# Redesigning a minibinder against a PqqD family protein

Target, a PqqD family protein from Acidobacteriota: MYEVSTGVRSTRNEDGGIVLDIDHGQMFRLNPVGALILESLAKGSTETEIAKEISRQYSISEEMAAADVREFLGSLEQHKLVRAQQREKVS

Starting binder, 67 residues: SAIAELIKIVREWLKQPMPPSGIEKEPVSEIVKYLLKQLSEEDLEELLKKIQEVIKEVSEERKKEQQ

A model of the two together, with the target as the first chain:
């Protein structure tokens, strides 16, 4: 399970997206699907919810969308734009 | 202003083809780093809105050139 990294802001439309990594002073661009994935994650959607939305929007199976989502999240992690969520103790 | 400078950088950058991976780090990192550090939270919100418009503008320009 992934979450958006601290200090990462983004904006998108149907033509793509731009990501600002404020803490590291970096900027990235994303294709339309990647931008949708990142925005949805930032809004609190689960990977399953994101895959369903992509499946609807791009008319592909949920299984294909889930695979694409997993692959792209891995790429985002490599760029440090998302991180694997460490489960914190609930206090 | 820092927003105007960043928008110029973004506009030129988006004119280039998207790499196959679907993600690319901006290559002029030192000036971008400096400019981003100048922004207040209010400036950042304005920048994000303007960037969204730029993405659409560049996409529309690209479509015209391919016709």
């Amino acid at each position: 399970m992934y979450e958006v990294s601290t200090g990462v802001r983004s904006t998108r439309n149907e033509d793509g997206g731009i990501v600002l990594d404020i803490d590291h002073g970096q900027m990235f661009r994303l294709n339309p699907v990647g931008a949708l994935i990142l925005e949805s994650l930032a809004k609190g959607s689960t990977e399953t919810e994101i895959a369903k939305e992509i499946s609807r929007q791009y008319s592909i199976s949920e299984e294909m969308a889930a695979a694409d989502v997993r692959e792209f999240l891995g790429s985002l992690e490599q760029h440090k734009l998302v991180r694997a969520q460490q489960r914190e103790k609930v206090s | 202003s820092a927003i105007a400078e960043l928008i110029k950088i973004v506009r030129e950058w988006l004119k280039q083809p998207m790499p196959p991976s679907g993600i690319e780090k901006e290559p002029v990192s030192e000036i971008v780093k400096y400019l981003l550090k100048q922004l207040s939270e209010e400036d950042l919100e304005e920048l994000l809105k303007k960037i969204q418009e730029v993405i659409k503008e560049v996409s529309e320009e690209r479509k015209k050139e391919q016709q």

The site centres on the target's β-strands. The binder's helices cover target Ile18, Leu20 and Met27, while a short binder strand and its flanking loops pair with the target backbone from Met27 to Asn31, beside the helix bearing target Phe72 and His79. All structures and changes in binding described here are computed predictions, not measurements.

Each mutant is built on, and compared with, the best binder so far, called the reference.

## 1. V10I and I23L

This mutant ranks about level with the starting design, which remains the reference. Binder Ile10 touches target Ile18 and Met27, just as valine does. Binder Leu23 keeps isoleucine's partners and adds target Ser75 and Leu76. Both sites appear to tolerate a similar aliphatic side chain.

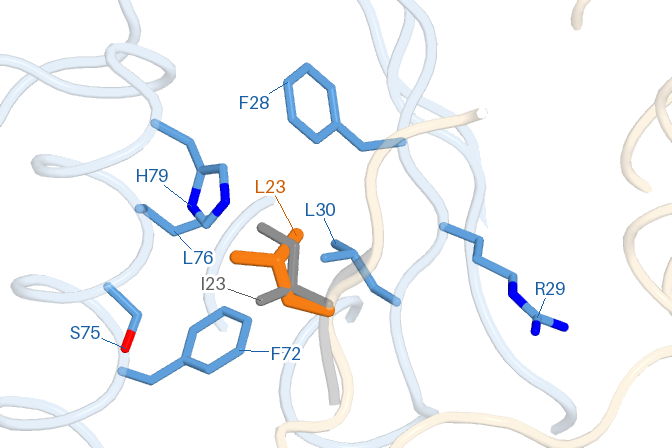
I23L, with the old side chain gray, the new one orange, and target residues including Phe28, Phe72 and Leu76 blue. Each close-up shows one of several predicted models, with close polar atoms joined by dashes; a bond that most other predictions lack is treated as absent in the text.

## 2. W13I and K33T

Predicted affinity hardly moves. Binder Trp13 spans target Ile18, Met27, Phe28 and Arg29, whereas isoleucine reaches only Arg29, keeping the backbone hydrogen bond. Binder Thr33 adds a hydrogen bond to the backbone of target Gly25. Either the large ring is dispensable or gains elsewhere offset its loss.

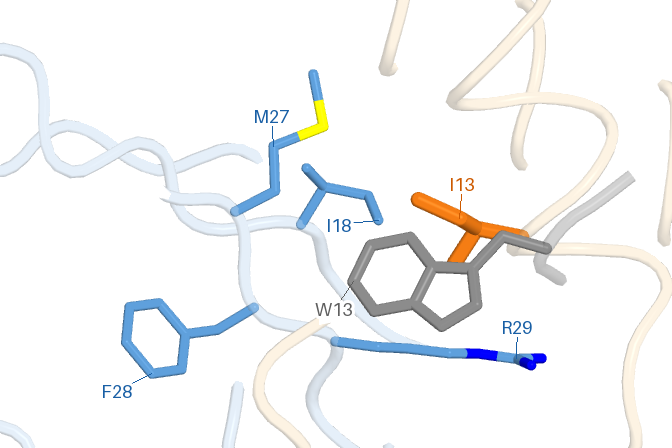
W13I beside target Ile18, Met27, Phe28 and Arg29.

## 3. I51R and K63H

The mutant ranks far worse. Binder Ile51 rests on target Thr11 and Ile18; arginine instead lies against target Ile18, Leu20 and Met27. Binder position 63 loses only a glancing contact with target Asp15. Burying a charge among nonpolar groups is the likelier cost, although the mutations are not tested separately.

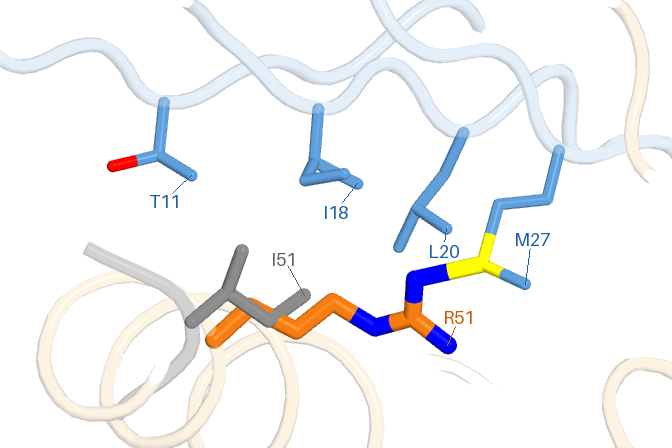
I51R among target Thr11, Ile18, Leu20 and Met27.

## 4. V10Q and L48F

Predicted affinity falls. Binder Gln10 retains target Met27 but loses Ile18, while binder Phe48 covers the same target residues as leucine: Arg9, Ser10, Thr11 and Leu20. A polar amide may suit the hydrophobic patch poorly, or the rigid ring may fit less comfortably than leucine.

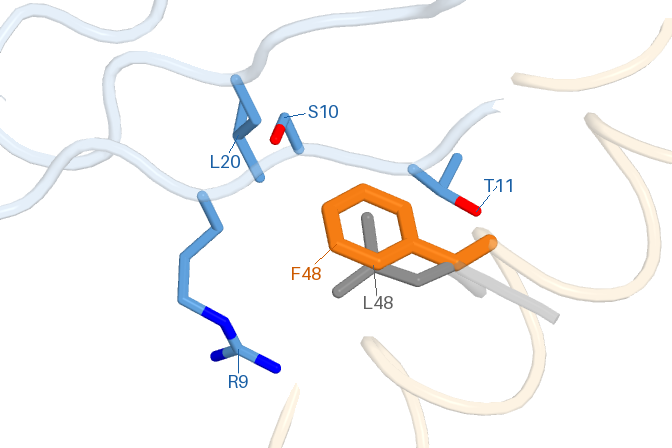
L48F against target Arg9, Ser10, Thr11 and Leu20.

## 5. W13Q and L36S

The ranking is essentially unchanged. Binder Gln13 gives up tryptophan's packing but keeps its backbone hydrogen bond to target Arg29. At binder position 36, serine touches target Ile22 in place of Gly25. Again the ring seems less important than its broad footprint suggests.

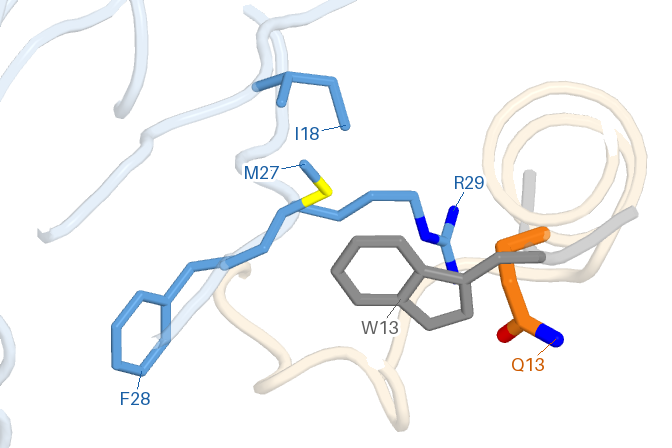
W13Q with target Ile18, Met27, Phe28 and Arg29.

## 6. P17K and E24L

This pair ranks worse. Binder Leu24 preserves the backbone pairing with target Arg29 but loses glutamate's salt bridge and packing. Binder Lys17 only grazes that arginine, without the backbone hydrogen bond that proline makes. Removing a negative charge and adding a positive one plausibly makes a poorer setting for the arginine.

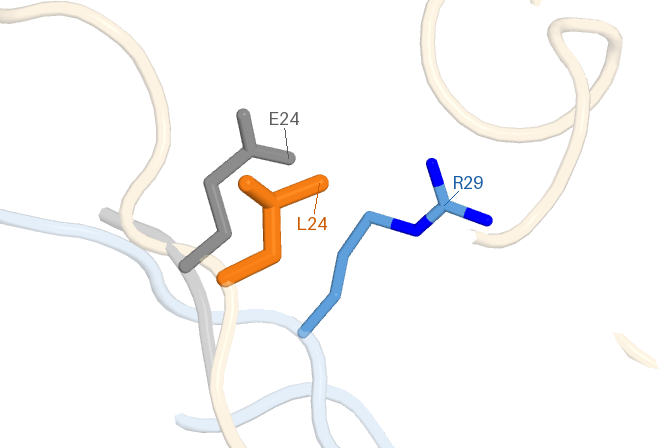
E24L next to target Arg29.

## 7. G22L and I23F

Predicted affinity drops below that of the reference. Binder Leu22 keeps the backbone bond to target Asn31 and adds packing against Asn31, Val33 and Phe72; binder Phe23 adds target Leu76. These gains do not explain the result. Glycine's backbone freedom may matter here, or the two larger side chains may crowd the site.

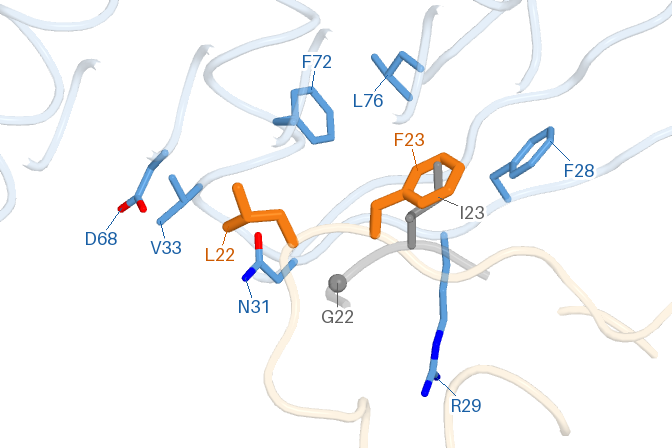
G22L and I23F near target Phe28, Asn31, Val33, Phe72 and Leu76.

## 8. V10R and I23L

Predicted affinity falls steeply. Binder Arg10 holds target Met27 but loses Ile18, while binder Leu23 trades target His79 for Ser75 and Leu76. Mutant 1 also carries I23L and differs only at position 10, so the comparison implicates arginine. As with Gln10, the probable difficulty is a water-loving group on a hydrophobic surface.

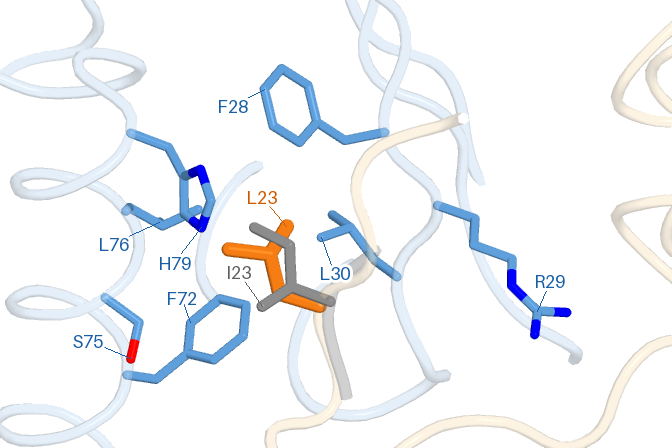
I23L amid target Phe28, Leu30, Phe72, Leu76 and His79.

## 9. W13L and K25Y

The mutant ranks worse. Binder Leu13 loses target Ile18 and Phe28. Binder Lys25 lies along target Gln26 and Phe28, whereas tyrosine leaves Gln26 and hydrogen-bonds to target His79 and the Ser75 backbone. Meanwhile, binder Ile23 loses target Phe28 and His79. Since other Trp13 replacements are tolerated, competition between Tyr25 and Ile23 is a reasonable but unproven explanation.

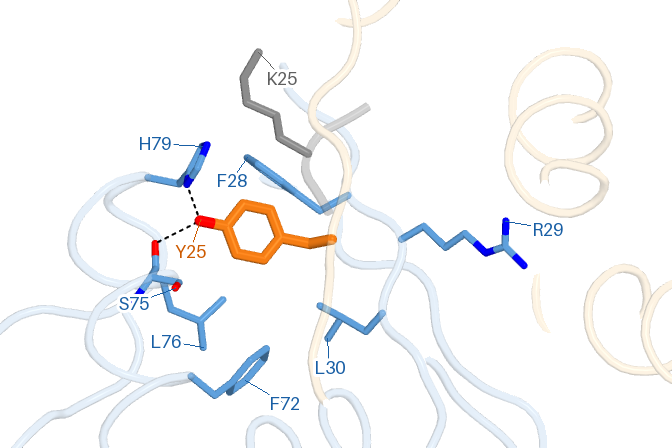
K25Y near target Phe28, Ser75 and His79, with the old binder superimposed on the new pose.

## 10. E26L and I55M

There is little change in predicted affinity. Binder Leu26 keeps glutamate's packing and backbone bond with target Met27. Binder Met55 stays on target Asn13, Gly17 and Ile18, exchanging Asp15 and Gly16 for Arg12. A flexible hydrophobic chain seems an adequate substitute here.

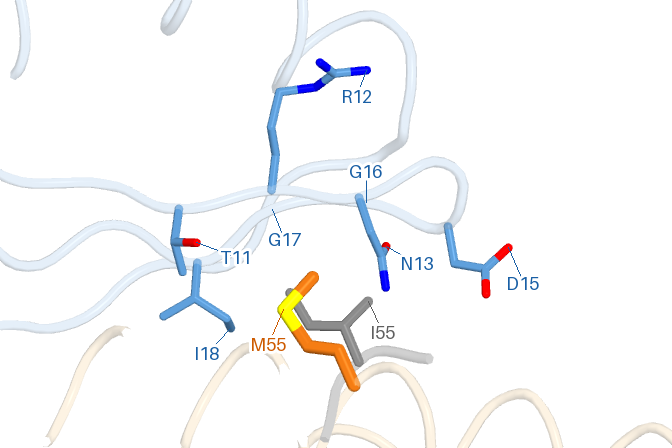
I55M beside target Arg12, Asn13, Asp15 and Ile18.

## 11. E26K and V32Y

This mutant also ranks alongside the reference. Binder Lys26 maintains the contacts with target Met27, as expected if backbone pairing matters most there. Binder Tyr32 loses valine's contact with that methionine and finds no lasting replacement, at no evident net cost.

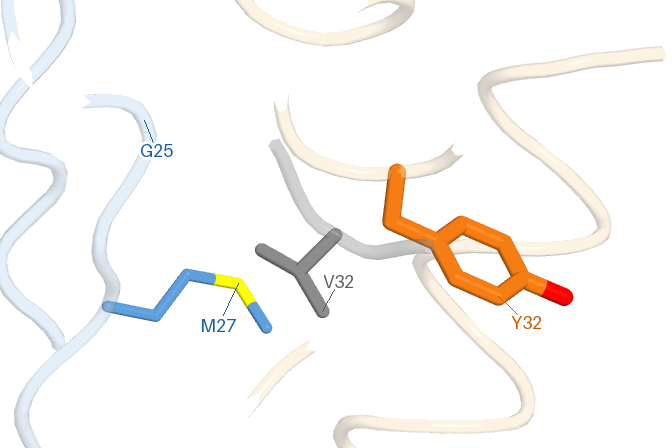
V32Y with target Gly25 and Met27.

## 12. S21F and L47A

Predicted affinity holds roughly steady. Binder Phe21, like serine, merely brushes target Phe72, and binder Ala47 loses a marginal contact with target Leu20. Both positions are peripheral, which may explain why their size matters little.

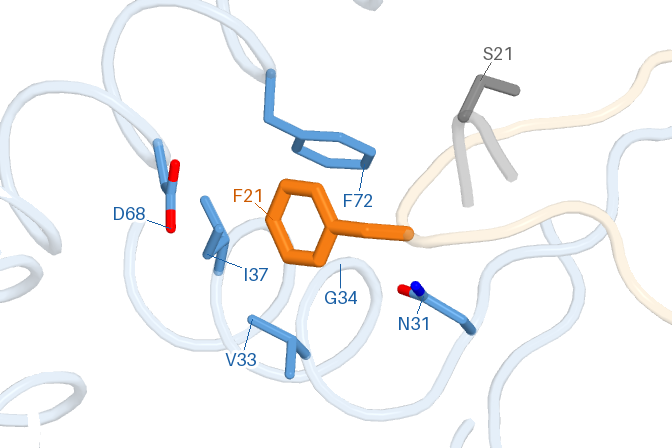
S21F near target Asn31, Val33 and Phe72, with the old binder overlaid on the new pose.

## 13. Q16F and S59A

The mutant ranks better and becomes the reference. Binder Phe16 keeps the backbone hydrogen bond to target Arg29. Binder Ala59 still touches target Asp15 but loses serine's hydrogen bond. The contacts do not account for the gain; alanine's preference for helices could contribute, as could an effect of phenylalanine on its loop.

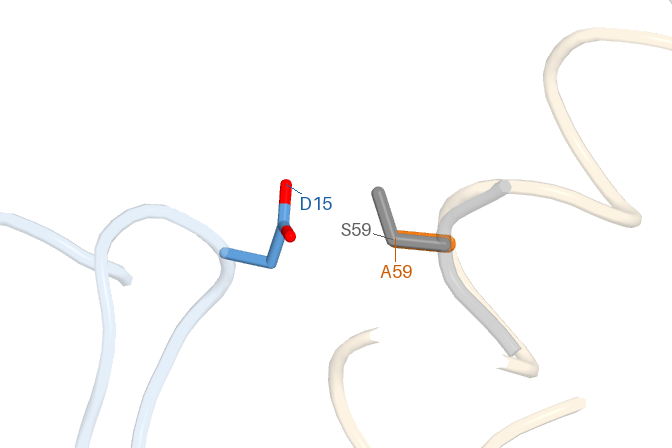
S59A beside target Asp15.

## 14. S21M and E24W

Against the new reference, predicted affinity falls. Binder Met21 makes no persistent target contact. Binder Trp24 retains packing and backbone pairing with target Arg29 but cannot form the salt bridge, and binder Pro17 loses its hydrogen bond to that arginine. The parallel with mutant 6 suggests that bulk cannot replace glutamate's charge.

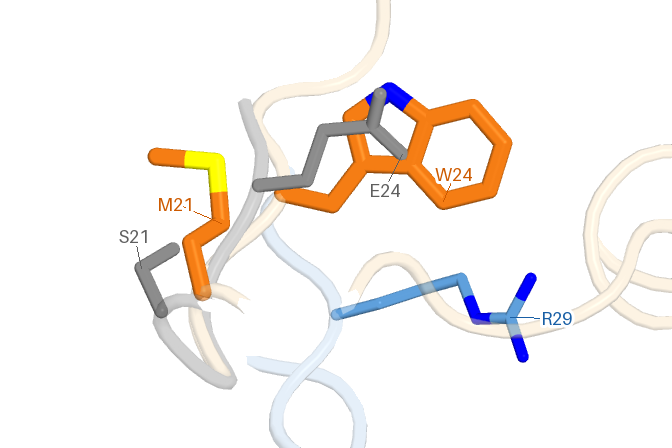
E24W and S21M with target Arg29.

## 15. V28L and Q52R

Predicted affinity rises, and both mutations are carried forward. Neither valine nor leucine at binder position 28 contacts the target consistently in this comparison. Binder Arg52 keeps glutamine's packing against target Arg12 and Asn13 and its backbone bond to Asn13, but loses hydrogen bonds to target Thr11 and Arg12. These contacts leave the improvement unexplained.

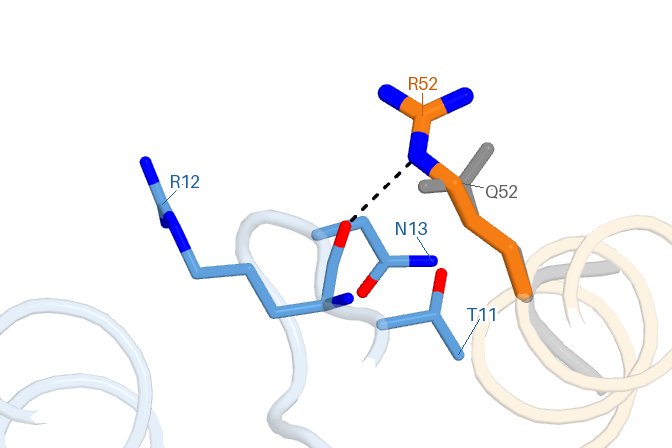
Q52R alongside target Thr11, Arg12 and Asn13.

## 16. E26K and K63R

This mutant ranks better and replaces the reference. Binder Lys26 preserves the contacts with target Met27. Binder Arg63 forms a salt bridge with target Asp15, where lysine has no stable partner. The bridge is an attractive explanation, since E26K brings no gain in mutant 11, but that mutant also carries V32Y, so neither mutation is isolated.

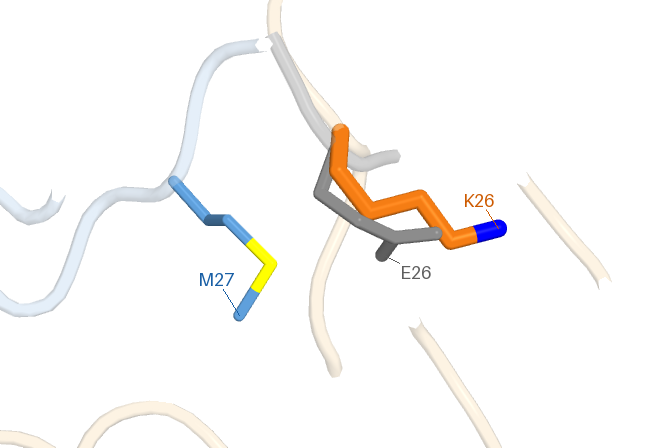
E26K next to target Met27.

## The resulting design and what the target favors

The best design carries Q16F, E26K, V28L, Q52R, S59A and K63R. It ranks far better than the start, and its interface is predicted with confidence.

Final binder: SAIAELIKIVREWLKFPMPPSGIEKKPLSEIVKYLLKQLSEEDLEELLKKIREVIKEVAEERRKEQQ

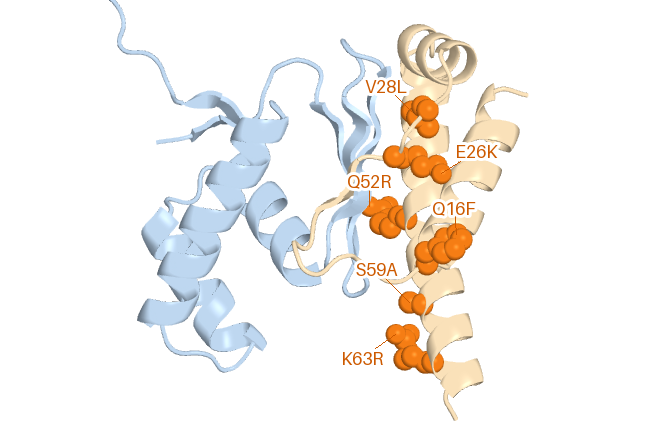
The final complex, with the target pale blue, the binder pale orange and the side chains that differ from the start as orange spheres.

The predictions favor aliphatic side chains over target Ile18, Leu20 and Met27: valine or isoleucine at binder position 10, leucine at 48 and isoleucine at 51. Arginine at 10 or 51 accompanies the largest losses, so charge is best kept off this patch.

Along target Met27 to Asn31, they favor backbone pairing through binder positions 22, 24 and 26, with glutamate at 24 to meet target Arg29. Binder Gly22 and isoleucine or leucine at 23 are worth keeping, as mutants with bulkier groups at 22 and 23, or tyrosine at 25, rank worse despite new contacts. Binder position 26 accepts varied side chains, and 13 tolerates some smaller ones.

At the rim, the favored design pairs binder Arg63 with target Asp15 and retains binder Glu41 and Glu45, both untested, against target Arg9. Binder Phe16, Lys26, Leu28, Arg52 and Ala59 also belong to the preferred combination, although their individual contributions, like that of Arg63, remain unresolved.